Fitting a helical minibinder to an ArsR family regulator

The site on this ArsR family transcriptional regulator from Haloferacales poses a mixed chemical problem. Its helices expose aromatic and aliphatic side chains beside acidic ones, and its terminal loops add charges and free backbone groups. A binder has to cover the nonpolar surface without stranding polar groups away from water.

Target sequence, possibly one domain of the protein: MNSAHGAVALLANSENRVAVLEVLQQGPIDRAAIQAETAVSSATLRRILTDFEARYWIVPQGDTCELTPLGAWAVEEFTNFLNMMQTCCELQQISNGCPETSCRSTFDV

Starting minibinder, 73 residues: MSLEEGKKAVKEGAKFLKENDKELKELFVSTISLLYNFYSERGDEEKLKELFNNGRRVAFFFKALIEFEALNQ

The two are predicted to dock like this:
Amino acid sequence: MNSAHGAVALLANSENRVAVLEVLQQGPIDRAAIQAETAVSSATLRRILTDFEARYWIVPQGDTCELTPLGAWAVEEFTNFLNMMQTCCELQQISNGCPETSCRSTFDV
Amino acid sequence: MSLEEGKKAVKEGAKFLKENDKELKELFVSTISLLYNFYSERGDEEKLKELFNNGRRVAFFFKALIEFEALNQ
């Protein structure tokens, strides 16, 4: 079962999936090359690519796979959000505060 | 773009997410709220404008994911 939360959580909780997407941004690439660049196991890579294909983020292109326009857009927008979350983590270390409890009223409508 | 327009767009996005995917709303709101509080406490208007522009993009992206995933069920 696919959900929008599932798609975002899948990427947010998996360094391997982000690494695979970043490699795919380089252009069409075969599985062996992805595995070499990411050091992801064959079984893990198969599962990752199956999930991406189910979402139409990648399609096969001969012996390679490549991002679709939807996949490229999703990577770009997710990377934007990931950068925002990474900034949150850095700021939490500086502030030593918990923003979830004190900062939500402005946007939690 | 004005800060008020950006803030309104992010609030509208958060409302949509609350009504359509509560877990995704939590992720969106917690992220936006932390950055908003940090930048607003420091009076950093340039970062607030950037935050709202990026937040608007994220809200649109999450909405598109919700609608796309609904079509695939």

The structures and binding outcomes here are all predictions, with no laboratory measurements behind them. Each mutant was made from the running best and compared with it. Mutations always refer to the binder, and because they came in pairs, their separate effects could only be inferred.

Mutant 1. Phe61 to Tyr and Leu65 to Tyr, both in helix 3, were predicted to be strongly deleterious. Phe61 had nestled among the target's Trp73, Ala74, Glu77 and Phe78, and Leu65 had rested on target Ala4. The mutant could not be placed reliably. Burying new hydroxyl groups, or adding bulk at position 65, may have disrupted the fit.

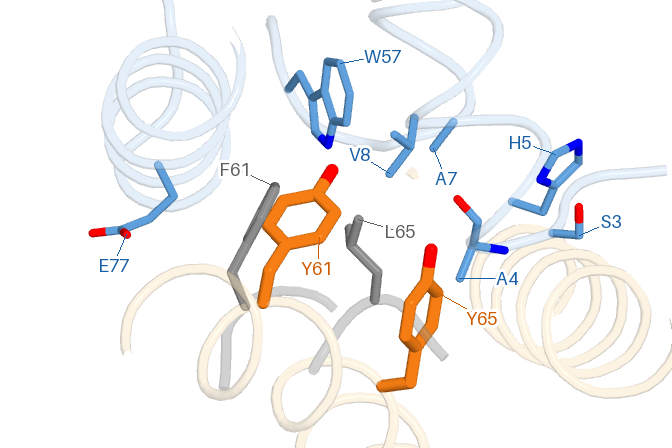
Phe61 to Tyr and Leu65 to Tyr overlaid on the earlier pose near target Ala4 and Glu77, with old side chains gray, new ones orange and target residues blue. Dashes in these pictures mark polar contacts in a single prediction; the text follows the consensus of the predictions, so the two can differ.

Mutant 2. With Lys18 to Leu in helix 1 and Ile66 to Met in helix 3, the design scored below the running best. Leucine still touched target Val109 but could not replace lysine's hydrogen bond to its backbone. Methionine reached target His5 as well as Ala4, while binder Leu24 lost contact with Ala4. The extra reach apparently did not repay these losses.

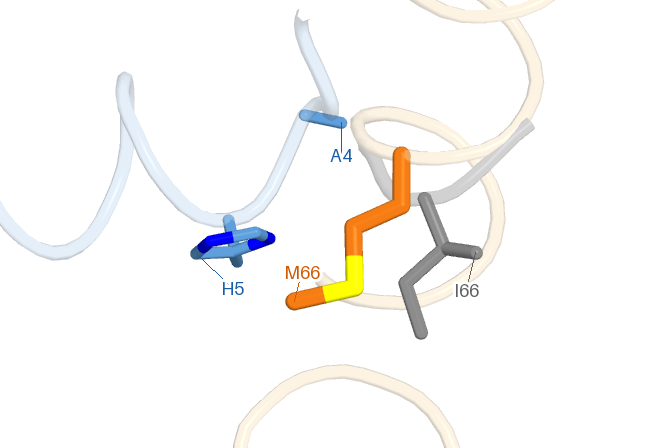
Ile66 to Met beside target Ala4 and His5.

Mutant 3. Lys25 to Arg and Val29 to Ser, in helix 2, were predicted to weaken binding. Lys25 had formed a salt bridge with target Asp108, and Val29 had lain against the target's Arg104, Phe107 and Asp108. Neither replacement held a steady contact, although binder Ser33 gained a hydrogen bond to the Phe107 backbone. Keeping a positive charge was not enough to keep the salt bridge.

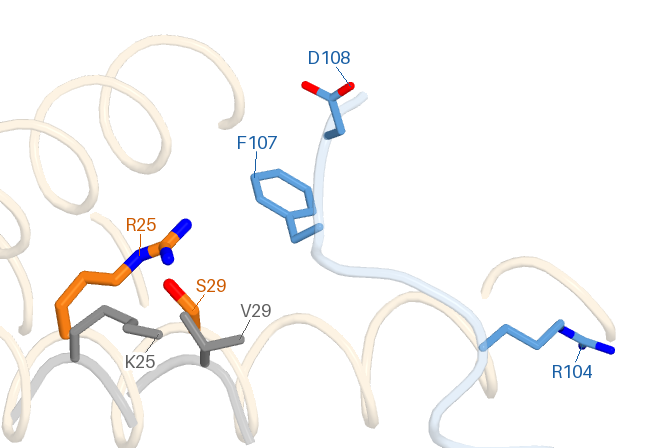
Lys25 to Arg and Val29 to Ser near target Arg104, Phe107 and Asp108.

Mutant 4. Thr31 to Val in helix 2 and Asn72 to His in helix 3 improved the modelled interface. Valine kept threonine's contacts with target Phe81, Met84 and Cys88, though not Met85. Trading a hydroxyl for a methyl probably suited this oily patch. His72 met target Tyr56 where asparagine had made no lasting contact, and binder Phe68 joined it there. Either mutation could have helped, and both were carried forward.

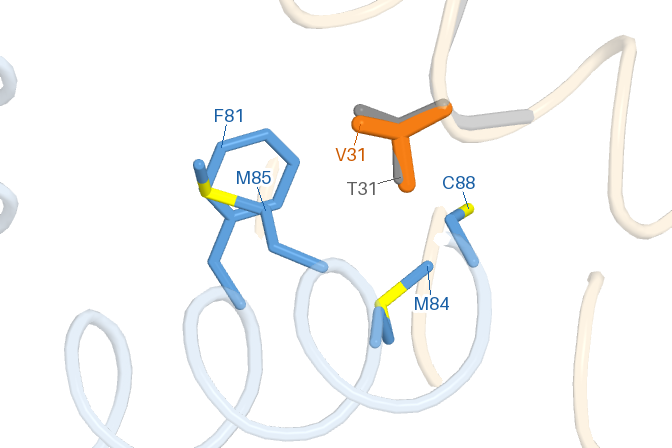
Thr31 to Val among target Phe81, Met84, Met85 and Cys88.

Mutant 5. The design carrying Lys15 to Val in helix 1 and Phe62 to Ile in helix 3 was predicted to bind more weakly. Position 15 stayed against target Val109, but isoleucine lost the ring's contacts with target Val8 and Phe81, presumably for lack of reach. Binder Asp21 and Glu23 also lost their hydrogen bonds to target His5.

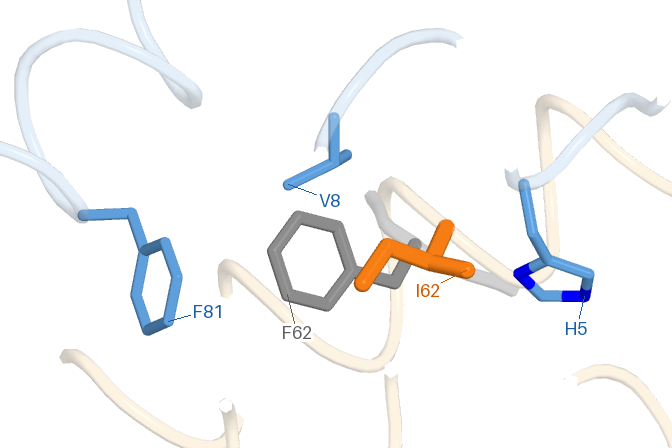
Phe62 to Ile near target His5, Val8 and Phe81.

Mutant 6. Glu26 to Ala and Tyr36 to Lys, both in helix 2, scored below the running best. Alanine gave up a salt bridge with target Arg104, and lysine abandoned tyrosine's contact with target Phe107. Binder Val10 and Lys11 also came away from that ring, suggesting a looser hold on the target's tail.

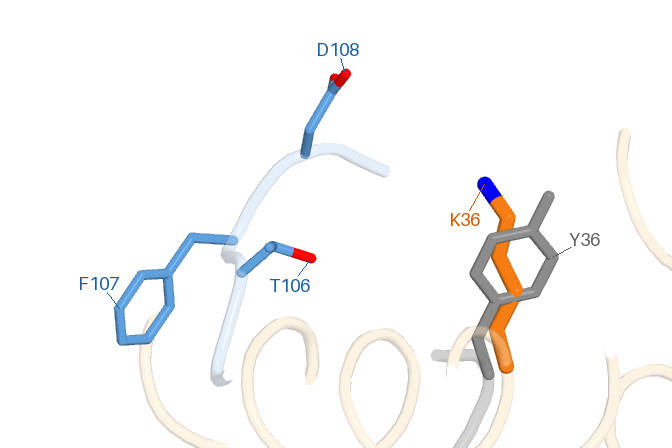
Tyr36 to Lys near target Thr106, Phe107 and Asp108.

Mutant 7. After Val10 to Pro in helix 1 and Ser33 to Tyr in helix 2, the modelled interface deteriorated sharply. Val10 had touched target Phe107, and Ser33 had sat against target Arg104. No dependable binding arrangement emerged. Proline lacks the amide hydrogen that a helix needs, and tyrosine may have been too large for serine's space.

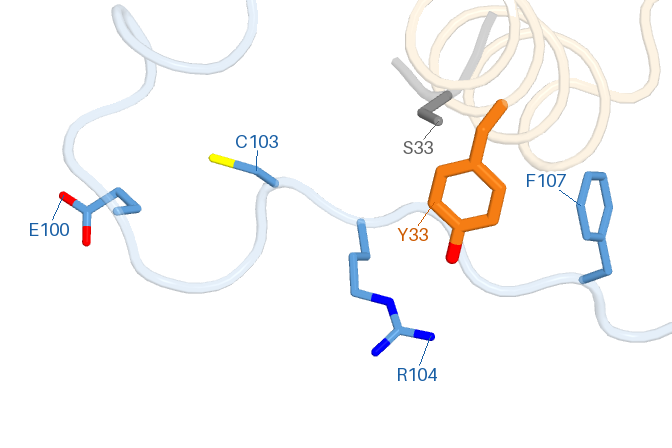
Ser33 to Tyr near target Glu100, Cys103, Arg104 and Phe107.

Mutant 8. Val31 to Ser in helix 2 and Ile66 to Leu in helix 3 were predicted to be highly deleterious. The complex became too uncertain to assign contacts. Val31 had covered target Phe81, Met84 and Cys88, and Ile66 had touched target Ala4. Serine is smaller and more polar than valine or the original threonine, making it the likelier culprit, though leucine may have contributed.

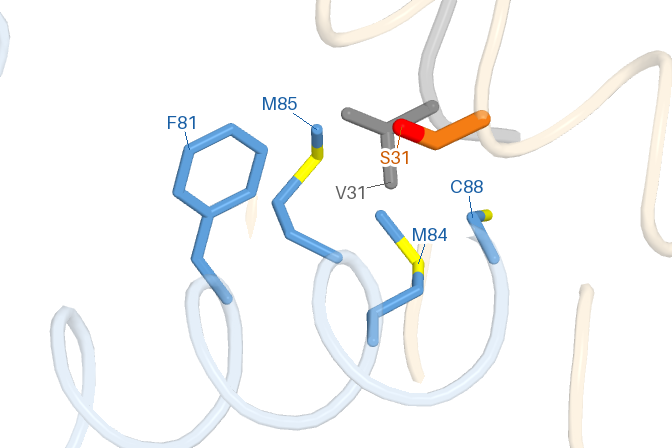
Val31 to Ser among target Phe81, Met84, Met85 and Cys88.

Mutant 9. Leu24 to Val in helix 2 and Leu51 to Val in helix 3 scored far below the running best. Leu24 had fitted against target Ala4, His5 and Val8, whereas Leu51 only grazed target Met84. The mutant found no convincing placement. Valine branches close to the backbone and favors helices less than leucine does, so two such substitutions may have unsettled the binder itself.

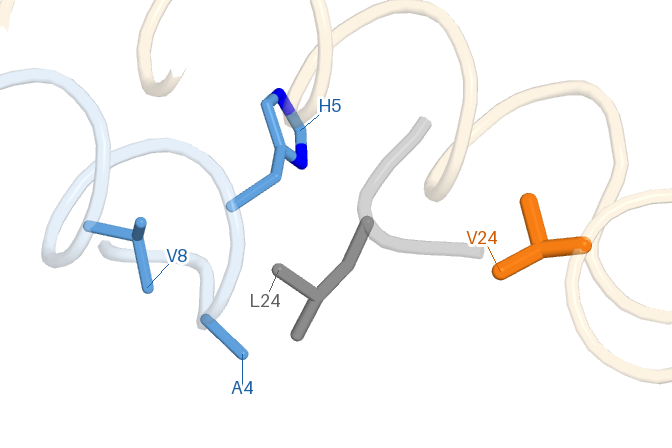
Leu24 to Val overlaid on the earlier pose beside target Ala4, His5 and Val8.

Mutant 10. The design with Lys8 to Arg in helix 1 and Phe60 to Asp in helix 3 was predicted to bind more tightly. Neither residue at position 8 engaged the target steadily, and aspartate only brushed target Trp73, on which phenylalanine had rested. The contacts did not explain the gain. Both mutations joined the running best.

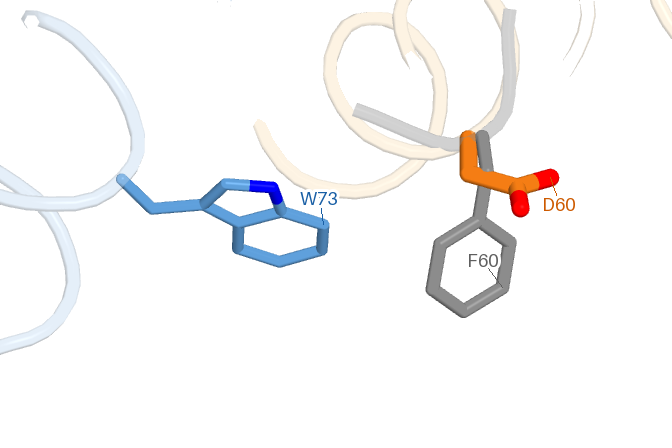
Phe60 to Asp beside target Trp73.

Mutant 11. Phe28 to Tyr and Asn37 to Glu, in helix 2, were predicted to be neutral. Either ring at position 28 merely skimmed target Phe81. Glutamate kept asparagine's contact with target Cys103 and added a hydrogen bond to target Thr101. Such a bond competes with water and may have yielded little net gain. The pair was not kept.

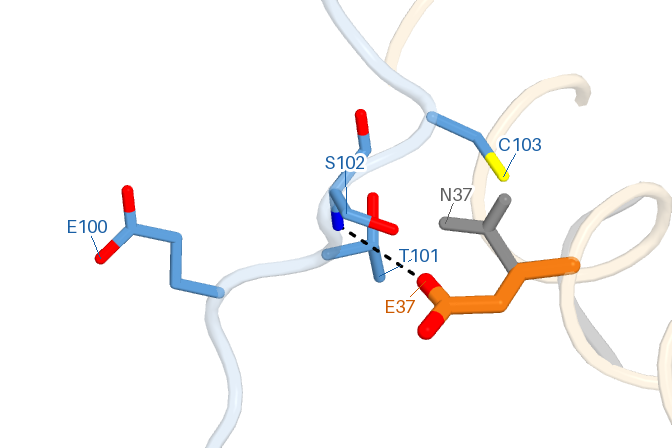
Asn37 to Glu beside target Thr101 and Cys103.

Mutant 12. Combining Leu24 to Val in helix 2 with Phe61 to Tyr in helix 3 gave much weaker predicted binding. No trustworthy complex remained to show whether their contacts around target Val8 and Trp73, respectively, survived. Each mutation had already appeared in a severe loss with a different partner, which deepened suspicion of both without isolating either.

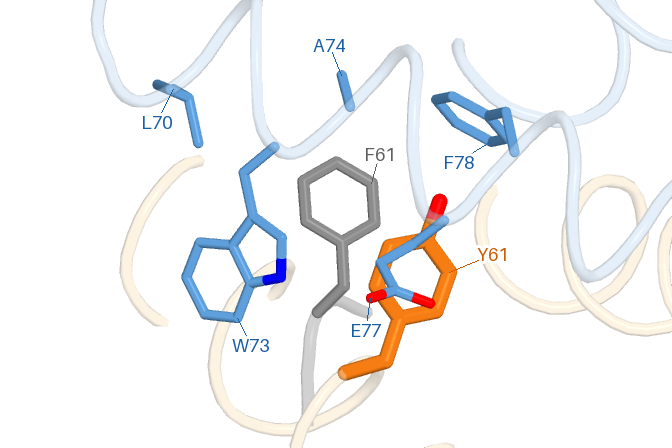
Phe61 to Tyr overlaid on the earlier pose among target Trp73, Ala74, Glu77 and Phe78.

Mutant 13. With Leu24 to Ala and Leu34 to Phe in helix 2, the modelled interface deteriorated. Alanine retained target His5 but lost Ala4 and Val8, while phenylalanine kept leucine's contacts with target Cys88, Leu91 and Gln92. Binder Ser30 also switched its hydrogen bond from target Arg104 to Glu100. The loss was milder than in the Val24 mutants, so shortening position 24 could not alone explain those results.

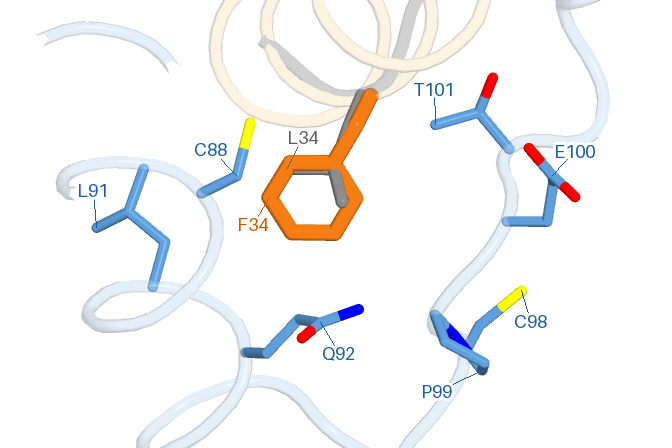
Leu34 to Phe near target Cys88, Leu91 and Gln92.

Mutant 14. Glu23 to Lys in helix 2 and Val58 to Lys in helix 3 scored far below the running best. Glu23 had lain against target His5, and Val58 against target Asn80 and Phe81. The mutant's position on the target was unresolved. Burying a charge beside Phe81 would be costly, although the charge reversal at position 23 could also have mattered.

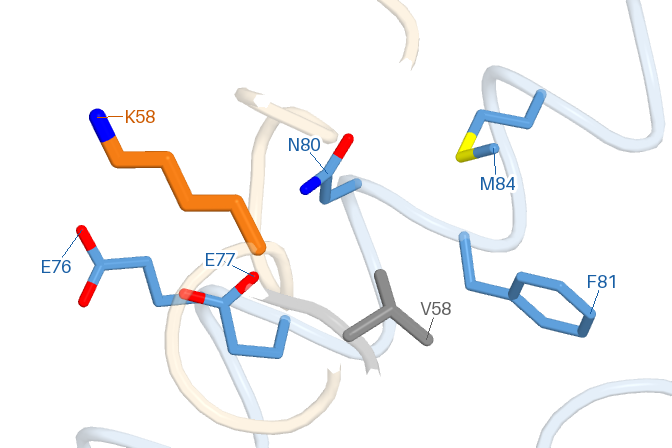
Val58 to Lys overlaid on the earlier pose near target Asn80, Phe81 and Met84.

Mutant 15. Leu34 to Met in helix 2 and Phe61 to Pro in helix 3 were predicted to weaken binding greatly. Leu34 had sat against target Cys88, Leu91 and Gln92, but the mutant gave no reliable complex to inspect. Methionine was a fairly conservative replacement. Proline seemed more suspect, since it removed the ring beside target Trp73 and Phe78 and could kink the helix.

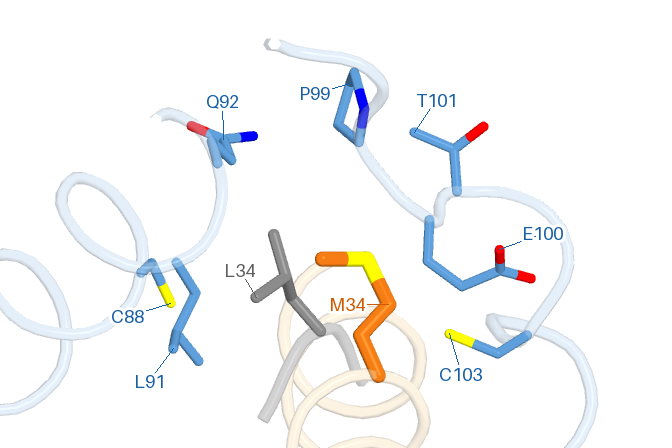
Leu34 to Met overlaid on the earlier pose near target Cys88, Leu91 and Gln92.

Mutant 16. Asn37 to Asp in helix 2 and Ala64 to Leu in helix 3 were predicted to be deleterious. Aspartate stayed on target Cys103 without the hydrogen bond that the longer glutamate had made. Leucine added target Leu70 to alanine's contact with Trp73, while binder Gln73 lost target Met1. The added bulk may have nudged helix 3, but the contacts left the cause unclear.

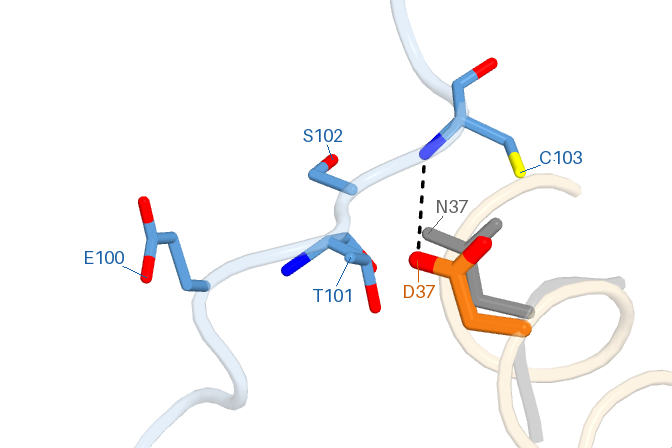
Asn37 to Asp near target Glu100, Thr101 and Cys103.

Mutant 17. Leu27 to Tyr in helix 2 and Asp60 to Trp in helix 3 scored about level with the running best. Tyrosine kept leucine's contact with target Phe81 and also reached target Val8. Tryptophan, like aspartate, hardly met target Trp73, suggesting that position 60 contributed little directly. Neither mutation was retained.

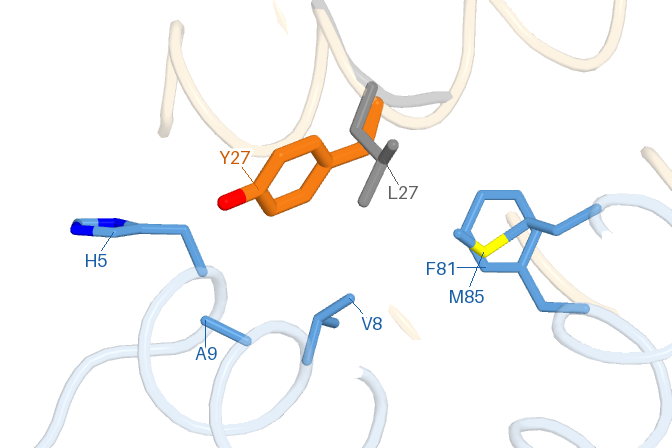
Leu27 to Tyr near target Val8, Phe81 and Met85.

The best design overall was mutant 10, carrying Lys8 to Arg, Thr31 to Val, Phe60 to Asp and Asn72 to His. It scored far above the starting design, with a confidently predicted interface.

Final sequence: MSLEEGKRAVKEGAKFLKENDKELKELFVSVISLLYNFYSERGDEEKLKELFNNGRRVADFFKALIEFEALHQ

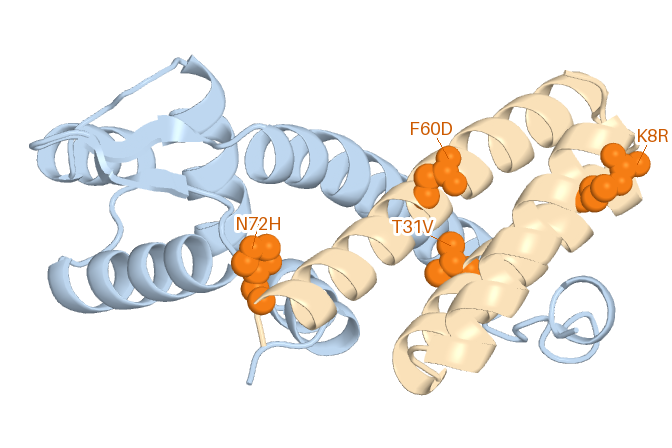
The final complex, with the target pale blue, the binder pale orange and side chains that differ from the start shown as orange spheres.

For this target, the predictions favored a well-fitted nonpolar center on binder helices 2 and 3. This meant Leu24 against target Ala4 and Val8, Val31 and Val58 against target Phe81, Leu34 against target Cys88 and Leu91, and phenylalanine at both 61 and 62 to cover the target's Trp73, Phe78 and Phe81. Binder Val10, Val29 and Tyr36 supplied nonpolar contact with target Phe107, and His72 extended the interface to target Tyr56.

Around that center, the predictions favored matched polar partners: binder Lys18 for the target's Val109 backbone, Lys25 for Asp108, Glu26 for Arg104, and Arg57 for Glu76 and Glu77. Position 60 did not need an aromatic ring. With the caution that no mutation was tested alone, the predictions argued against helical prolines, serine at 31, lysine at 58, tyrosine at 61, and smaller side chains at 24 or 62.